# Substitutions in a minibinder against an Rrf2 family protein

Target sequence (Rrf2 family protein): MNDRRFVISMHILVLLSKFPDELLSSDFLAGSMNINPVLVRKELSNLRKHNIVISKEGKNGGCMLARPANEIFISDVYKIVSTHSILGNELASPNPKCPVGKQINEHLYDLNKEAENIMISRLANQTLADFSNRFE

Starting minibinder, 72 residues: MSPRKLTAKELIEIIRKDRKEYGKDPDFARAAPALIHRLRKIPKTPEEREKIERLARKLEKLIEEYERKKKQ

Folding the sequences together gives this model.
Amino acid sequence: MNDRRFVISMHILVLLSKFPDELLSSDFLAGSMNINPVLVRKELSNLRKHNIVISKEGKNGGCMLARPANEIFISDVYKIVSTHSILGNELASPNPKCPVGKQINEHLYDLNKEAENIMISRLANQTLADFSNRFE
Amino acid sequence: MSPRKLTAKELIEIIRKDRKEYGKDPDFARAAPALIHRLRKIPKTPEEREKIERLARKLEKLIEEYERKKKQ
Repeated sequence: MNDRRFVISMHILVLLSKFPDELLSSDFLAGSMNINPVLVRKELSNLRKHNIVISKEGKNGGCMLARPANEIFISDVYKIVSTHSILGNELASPNPKCPVGKQINEHLYDLNKEAENIMISRLANQTLADFSNRFE
Repeated sequence: MSPRKLTAKELIEIIRKDRKEYGKDPDFARAAPALIHRLRKIPKTPEEREKIERLARKLEKLIEEYERKKKQ
């Protein structure tokens, strides 16, 4: 589930980029994605919170991109869906009587931040428009 | 498939709902220039034209205020 947040968000955003002047309903998105609408609405709520998407509520509601696809970077999307370290979660309570146990989480944190920064730097070079242009 | 076109009235409503955020939240401020452009370009009635321009000018002021505070 957490691993799918980026994929769901990107699928939503590609669909929205294909209809830049139109409102797309959550039902339309869920049907196109063939997934549970609850998952779609959850990611839409997060995308709206960060103003990547704007939306109208109600029966005839829907959503669209808040800015052009060429102004949305893939790193923007990754940052708002990322909830855990890419190299895994640290142990909760390493043994503090061991010099390694006492220090390991701090050093793993630094290592994970380095890896994440490299990935974010690479993702910052590509826009949603660049990615969406791969689709027919 | 049921995409539908955004109306000027709807765009005004959507932006007004979160208006205050455009002056203080970096994610909102980042999108404001594009939303101002969209407001000015969207098909609209003569009555809607003045509402849209007032909203666009409010967003411009909020962006200016945000940028001033950020550079302080």

The site comprised the target loop from F19 to S25, strand residues including I54, K56 and M64, a helical stretch from R48 to H50, and the loop carrying A66 and R67. The binder met it with an N-terminal loop and two helices. All structures and outcomes described here came from computation, and no affinity was measured.

## I to M at position 14

Predicted affinity was essentially unchanged by I to M at position 14, so the starting design remained the current lead. In the binder's first helix, isoleucine rested against target I54, S55 and K56. Methionine kept these neighbours and also reached target L23, without evident benefit.

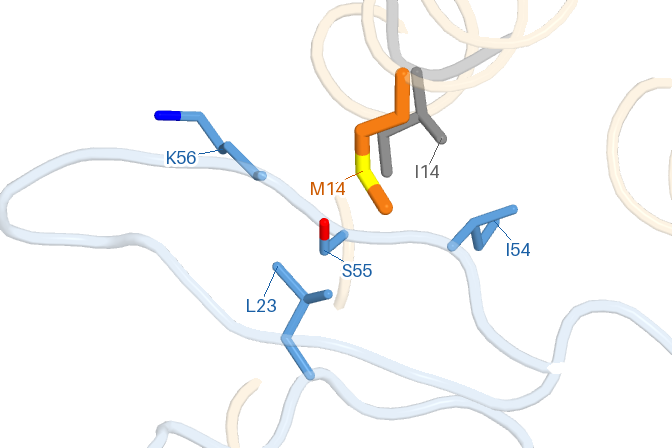
I to M at position 14, with the old side chain gray, the new one orange and target L23, I54, S55 and K56 blue. The close-ups each come from a single predicted structure, whose polar contacts are dashed; the discussion ignores those that don't recur across predictions.

## L to H at position 35

The candidate with L to H at position 35 was predicted to bind better and became the current lead. Both side chains, projecting from the second helix, lay against target A66. A compact, polar ring may suit this spot, but the contacts did not explain the gain.

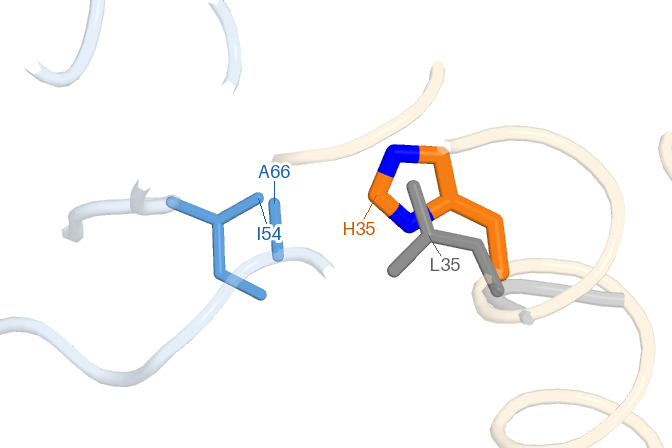
L to H at position 35, beside target I54 and A66.

## I to Y at position 14

With I to Y at position 14, predicted affinity decreased sharply. Isoleucine had covered target I54, S55 and K56, whereas the tyrosine candidate could not be placed reliably. Since methionine was tolerated, this strand may accommodate a flexible chain but not a bulky ring.

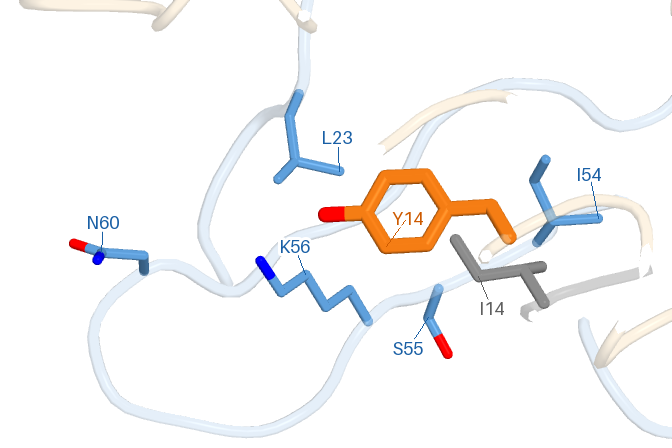
I to Y at position 14, with target L23, I54, S55, K56 and N60.

## A to I at position 34

Changing A to I at position 34 gave a candidate predicted to bind far worse. Alanine, in the second helix, had touched target R67; with isoleucine, no dependable binding mode emerged. Branching close to the backbone may have crowded the interface.

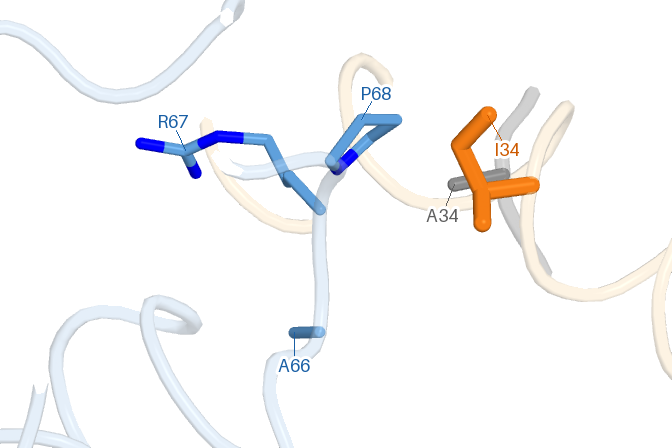
A to I at position 34, near target A66, R67 and P68.

## R to Q at position 4

Predicted affinity decreased with R to Q at position 4, in the binder's N-terminal loop. Glutamine preserved the main-chain hydrogen bond with target L23, but lost arginine's packing against target L23 and N60 and its hydrogen bond to the N60 backbone. The shorter side chain probably lacked the necessary reach.

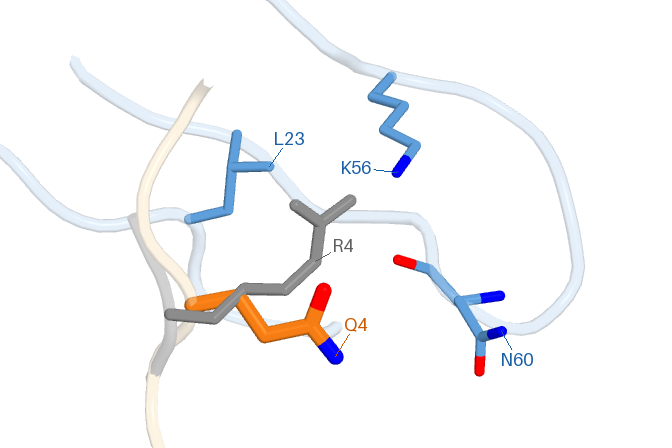
R to Q at position 4, with target L23, K56 and N60.

## L to M at position 6

L to M at position 6 made little difference to predicted affinity and was not kept. This loop residue touched target L23 as leucine, and both L23 and M64 as methionine. Leucine also reached target M64 in other models, suggesting that the two hydrophobic chains did similar work.

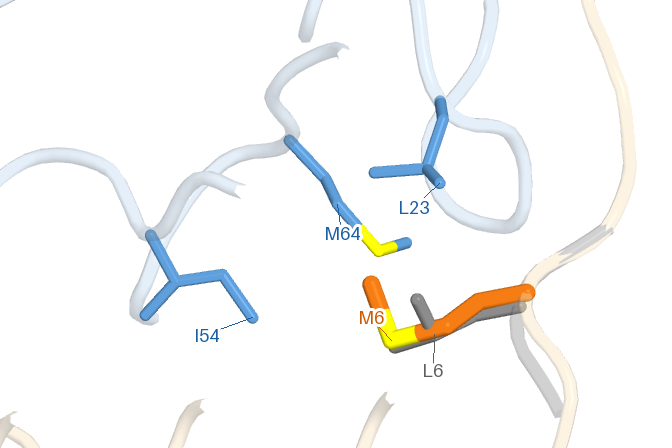
L to M at position 6, among target L23, I54 and M64.

## H to M at position 35

A large decrease in predicted affinity followed H to M at position 35. Histidine had sat against target A66, while methionine lost that contact and only grazed target I54. A flexible chain apparently settled here less well than histidine or the original leucine.

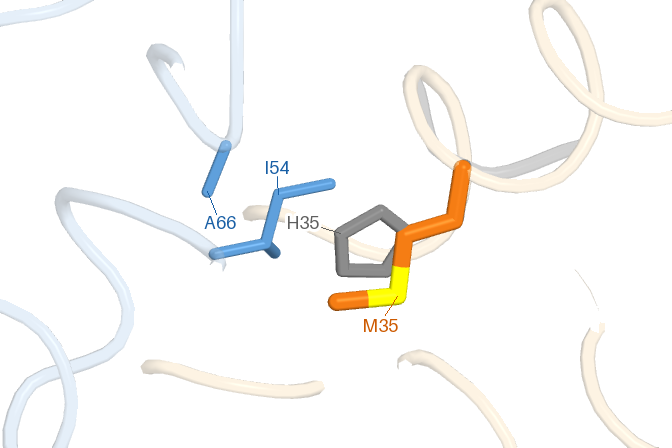
H to M at position 35, beside target I54 and A66.

## D to S at position 27

Predicted affinity increased with D to S at position 27, which joined H35 in the current lead. Aspartate, early in the second helix, had leaned on target H50. Serine formed hydrogen bonds to the backbone of target H50 and to target N51, plausibly because its small hydroxyl can both donate and accept. Binder M1 also gained contact with target N60.

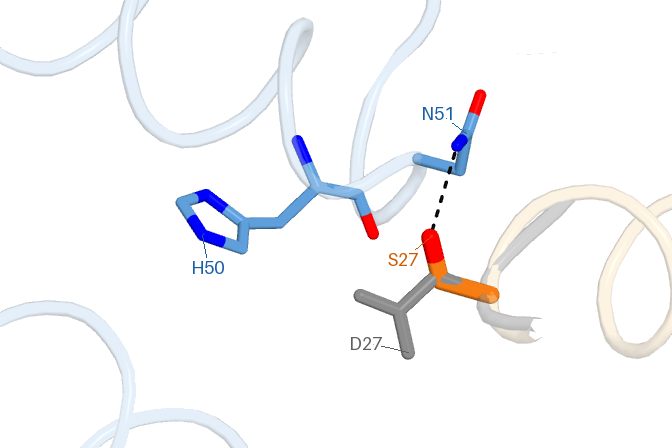
D to S at position 27, with target H50 and N51.

## A to S at position 34

The candidate carrying A to S at position 34 was predicted to bind about as well as the current lead, which was retained. Alanine's contact with target R67 gave way to glancing approaches to target A66, R67, P68 and E71. The added hydroxyl found no steady partner.

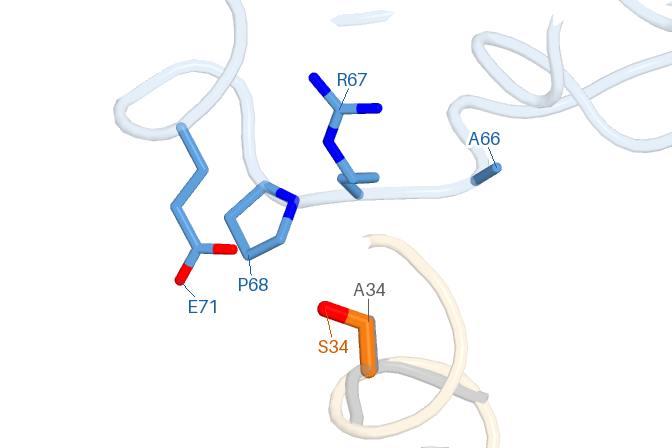
A to S at position 34, near target A66, R67, P68 and E71.

## H to Y at position 35

After H to Y at position 35, the binder was predicted to bind much worse. Histidine had contacted target A66, but the tyrosine complex was too uncertain to assign contacts. An aromatic ring alone was evidently insufficient, and this one may have been too large.

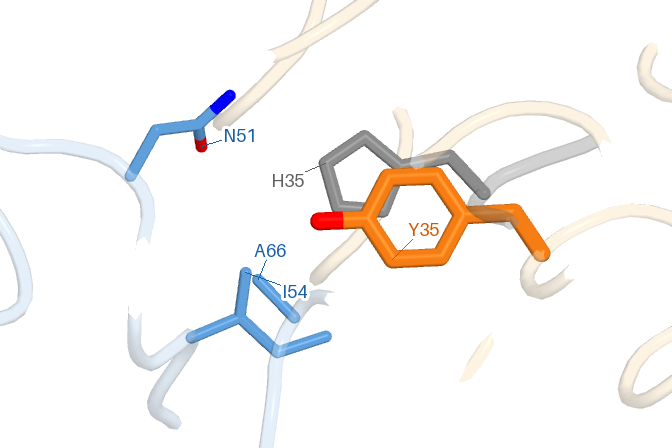
H to Y at position 35, with target N51, I54 and A66.

## Y to Q at position 22

Y to Q at position 22 decreased predicted affinity. Tyrosine, in the first helix, had lain against target R48 and K49. With glutamine the binder adopted a different pose, in which this residue met target G88, E90 and L91 and hydrogen-bonded to the backbone of the last two. The ring's packing against long basic side chains may have helped hold the original orientation.

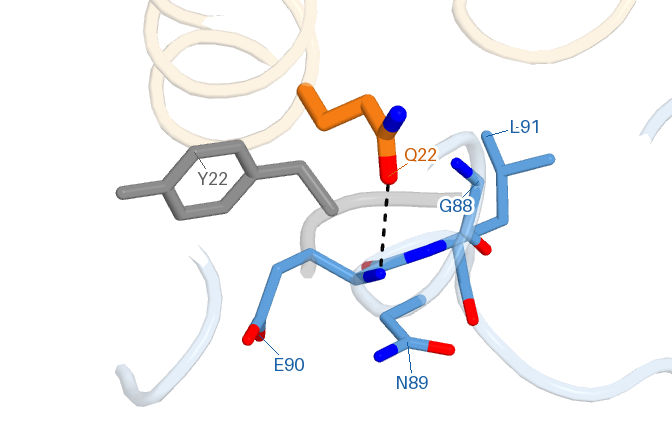
Y to Q at position 22, with the old binder laid onto the new pose near target G88, N89, E90 and L91.

## R to S at position 4

The candidate with R to S at position 4 was predicted to bind worse. Serine made no lasting contact, forfeiting arginine's packing and hydrogen bonds with target L23 and N60. Binder M1 and P3 also lost contact with target N60 and F28, respectively. As the glutamine result had suggested, arginine seemed to secure this loop despite the nearby positive charge of target K56.

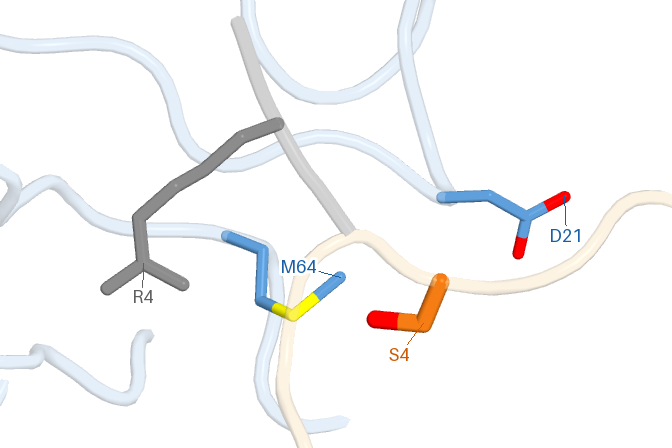
R to S at position 4, with the old binder laid onto the new pose near target D21 and M64.

## A to Y at position 34

Predicted affinity stayed about level with A to Y at position 34, and alanine was kept. Tyrosine extended the contact from target R67 to A66 and P68, but the salt bridge between binder R30 and target D76 disappeared. Gains and losses may have cancelled, and size alone could not account for the earlier isoleucine result.

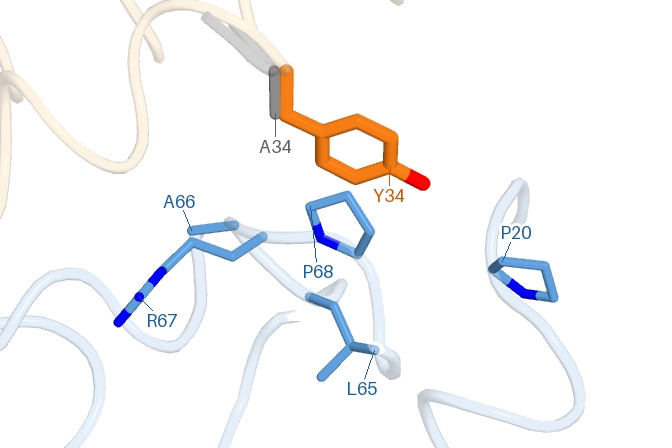
A to Y at position 34, with target P20, L65, A66, R67 and P68.

## D to E at position 18

Lengthening D to E at position 18 decreased predicted affinity. Glutamate kept the first helix's salt bridge to target R48 and added packing against target R48 and I54. However, binder S27 lost its hydrogen bond to the target H50 backbone, and binder M1 left target N60. The extra methylene may have shifted how the binder sat.

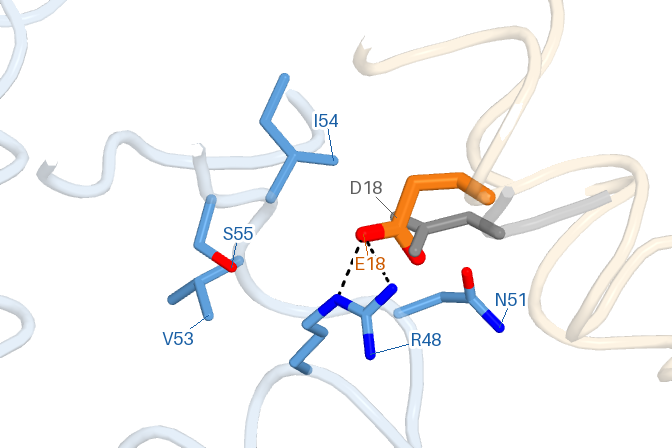
D to E at position 18, with target R48, N51, V53, I54 and S55.

## L to P at position 6

With L to P at position 6, the candidate was predicted to bind better and became the current lead, retaining S27 and H35. Proline touched target L23 and M64, as leucine had. Elsewhere, binder A31 gained contact with target A66 and binder R38 a hydrogen bond to the target P20 backbone, while binder R4 lost its packing against target L23. Proline's restricted backbone may have stiffened the loop in a suitable shape.

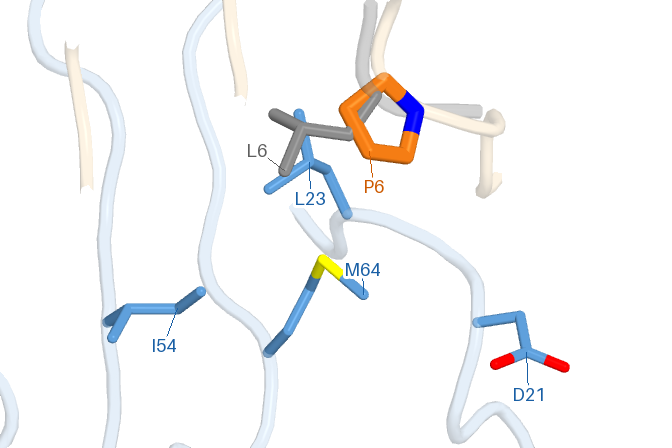
L to P at position 6, among target D21, L23, I54 and M64.

## A to Y at position 34, alongside P6

Repeated on the current lead, A to Y at position 34 again left predicted affinity about the same and was not adopted. Tyrosine spanned target A66, R67 and P68, where alanine touched only R67, and binder A31 also gained contact with target R67. Broader contact brought no evident advantage.

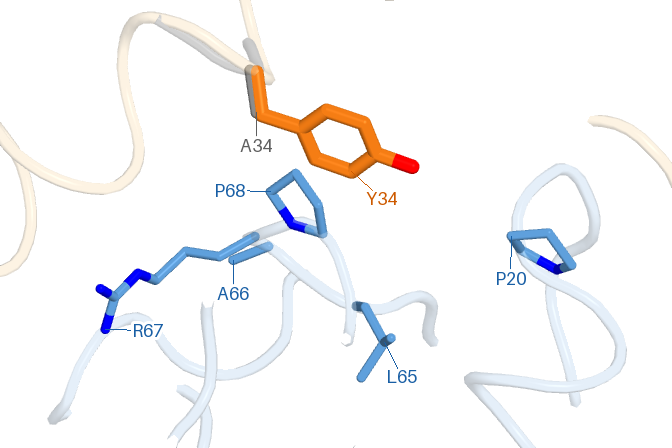
A to Y at position 34, beside target P20, L65, A66, R67 and P68.

## A to E at position 34

No appreciable change in predicted affinity came from A to E at position 34, so the current lead stood. Glutamate widened alanine's contact with target R67 to include A66 and P68, but formed no salt bridge with the arginine despite its opposite charge. One appeared between binder K41 and target D21, without apparent benefit.

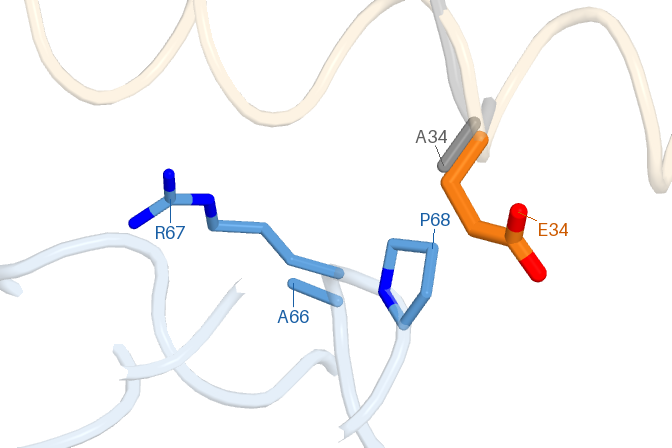
A to E at position 34, near target A66, R67 and P68.

## The resulting design and the target's preferences

The best design combined L to P at position 6, D to S at position 27 and L to H at position 35. It was predicted to bind far better than the starting design, with a confidently modelled interface.

Final sequence: MSPRKPTAKELIEIIRKDRKEYGKDPSFARAAPAHIHRLRKIPKTPEEREKIERLARKLEKLIEEYERKKKQ

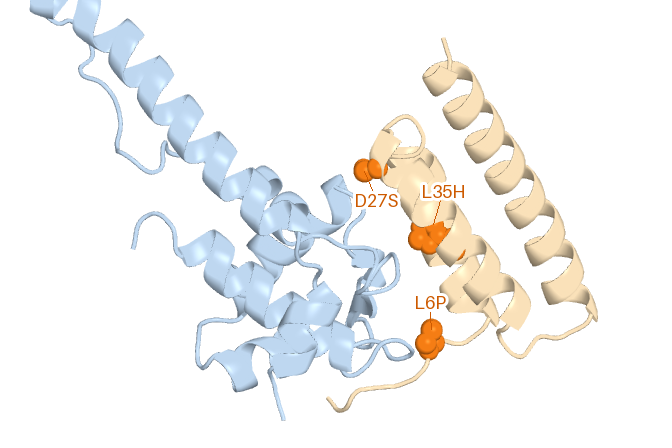
The final complex, with the target pale blue, the binder pale orange and the substituted side chains as orange spheres.

In the binder's N-terminal loop, the predictions favored a long arginine at position 4, linking target L23 and N60, and a rigid proline at position 6 against target L23 and M64. In the first helix they favored isoleucine or methionine at position 14 over the target strand, the shorter acid at position 18 opposite target R48, and tyrosine at position 22 against target R48 and K49. In the second helix they favored a small hydrogen-bonding serine at position 27 beside target H50 and N51, and histidine at position 35 against target A66. Binder P3, K17, E21, R30 and R38 also supplied packing, salt bridges or hydrogen bonds, but were never varied.

The predictions argued most strongly against tyrosine at position 14 or 35, methionine at 35 and isoleucine at 34, although position 34 otherwise tolerated small, aromatic and acidic residues. They also disfavored glutamine or serine at position 4, glutamate at 18 and glutamine at 22. Overall, they appeared to reward close fit and well-placed hydrogen bonds more than additional contact from larger side chains.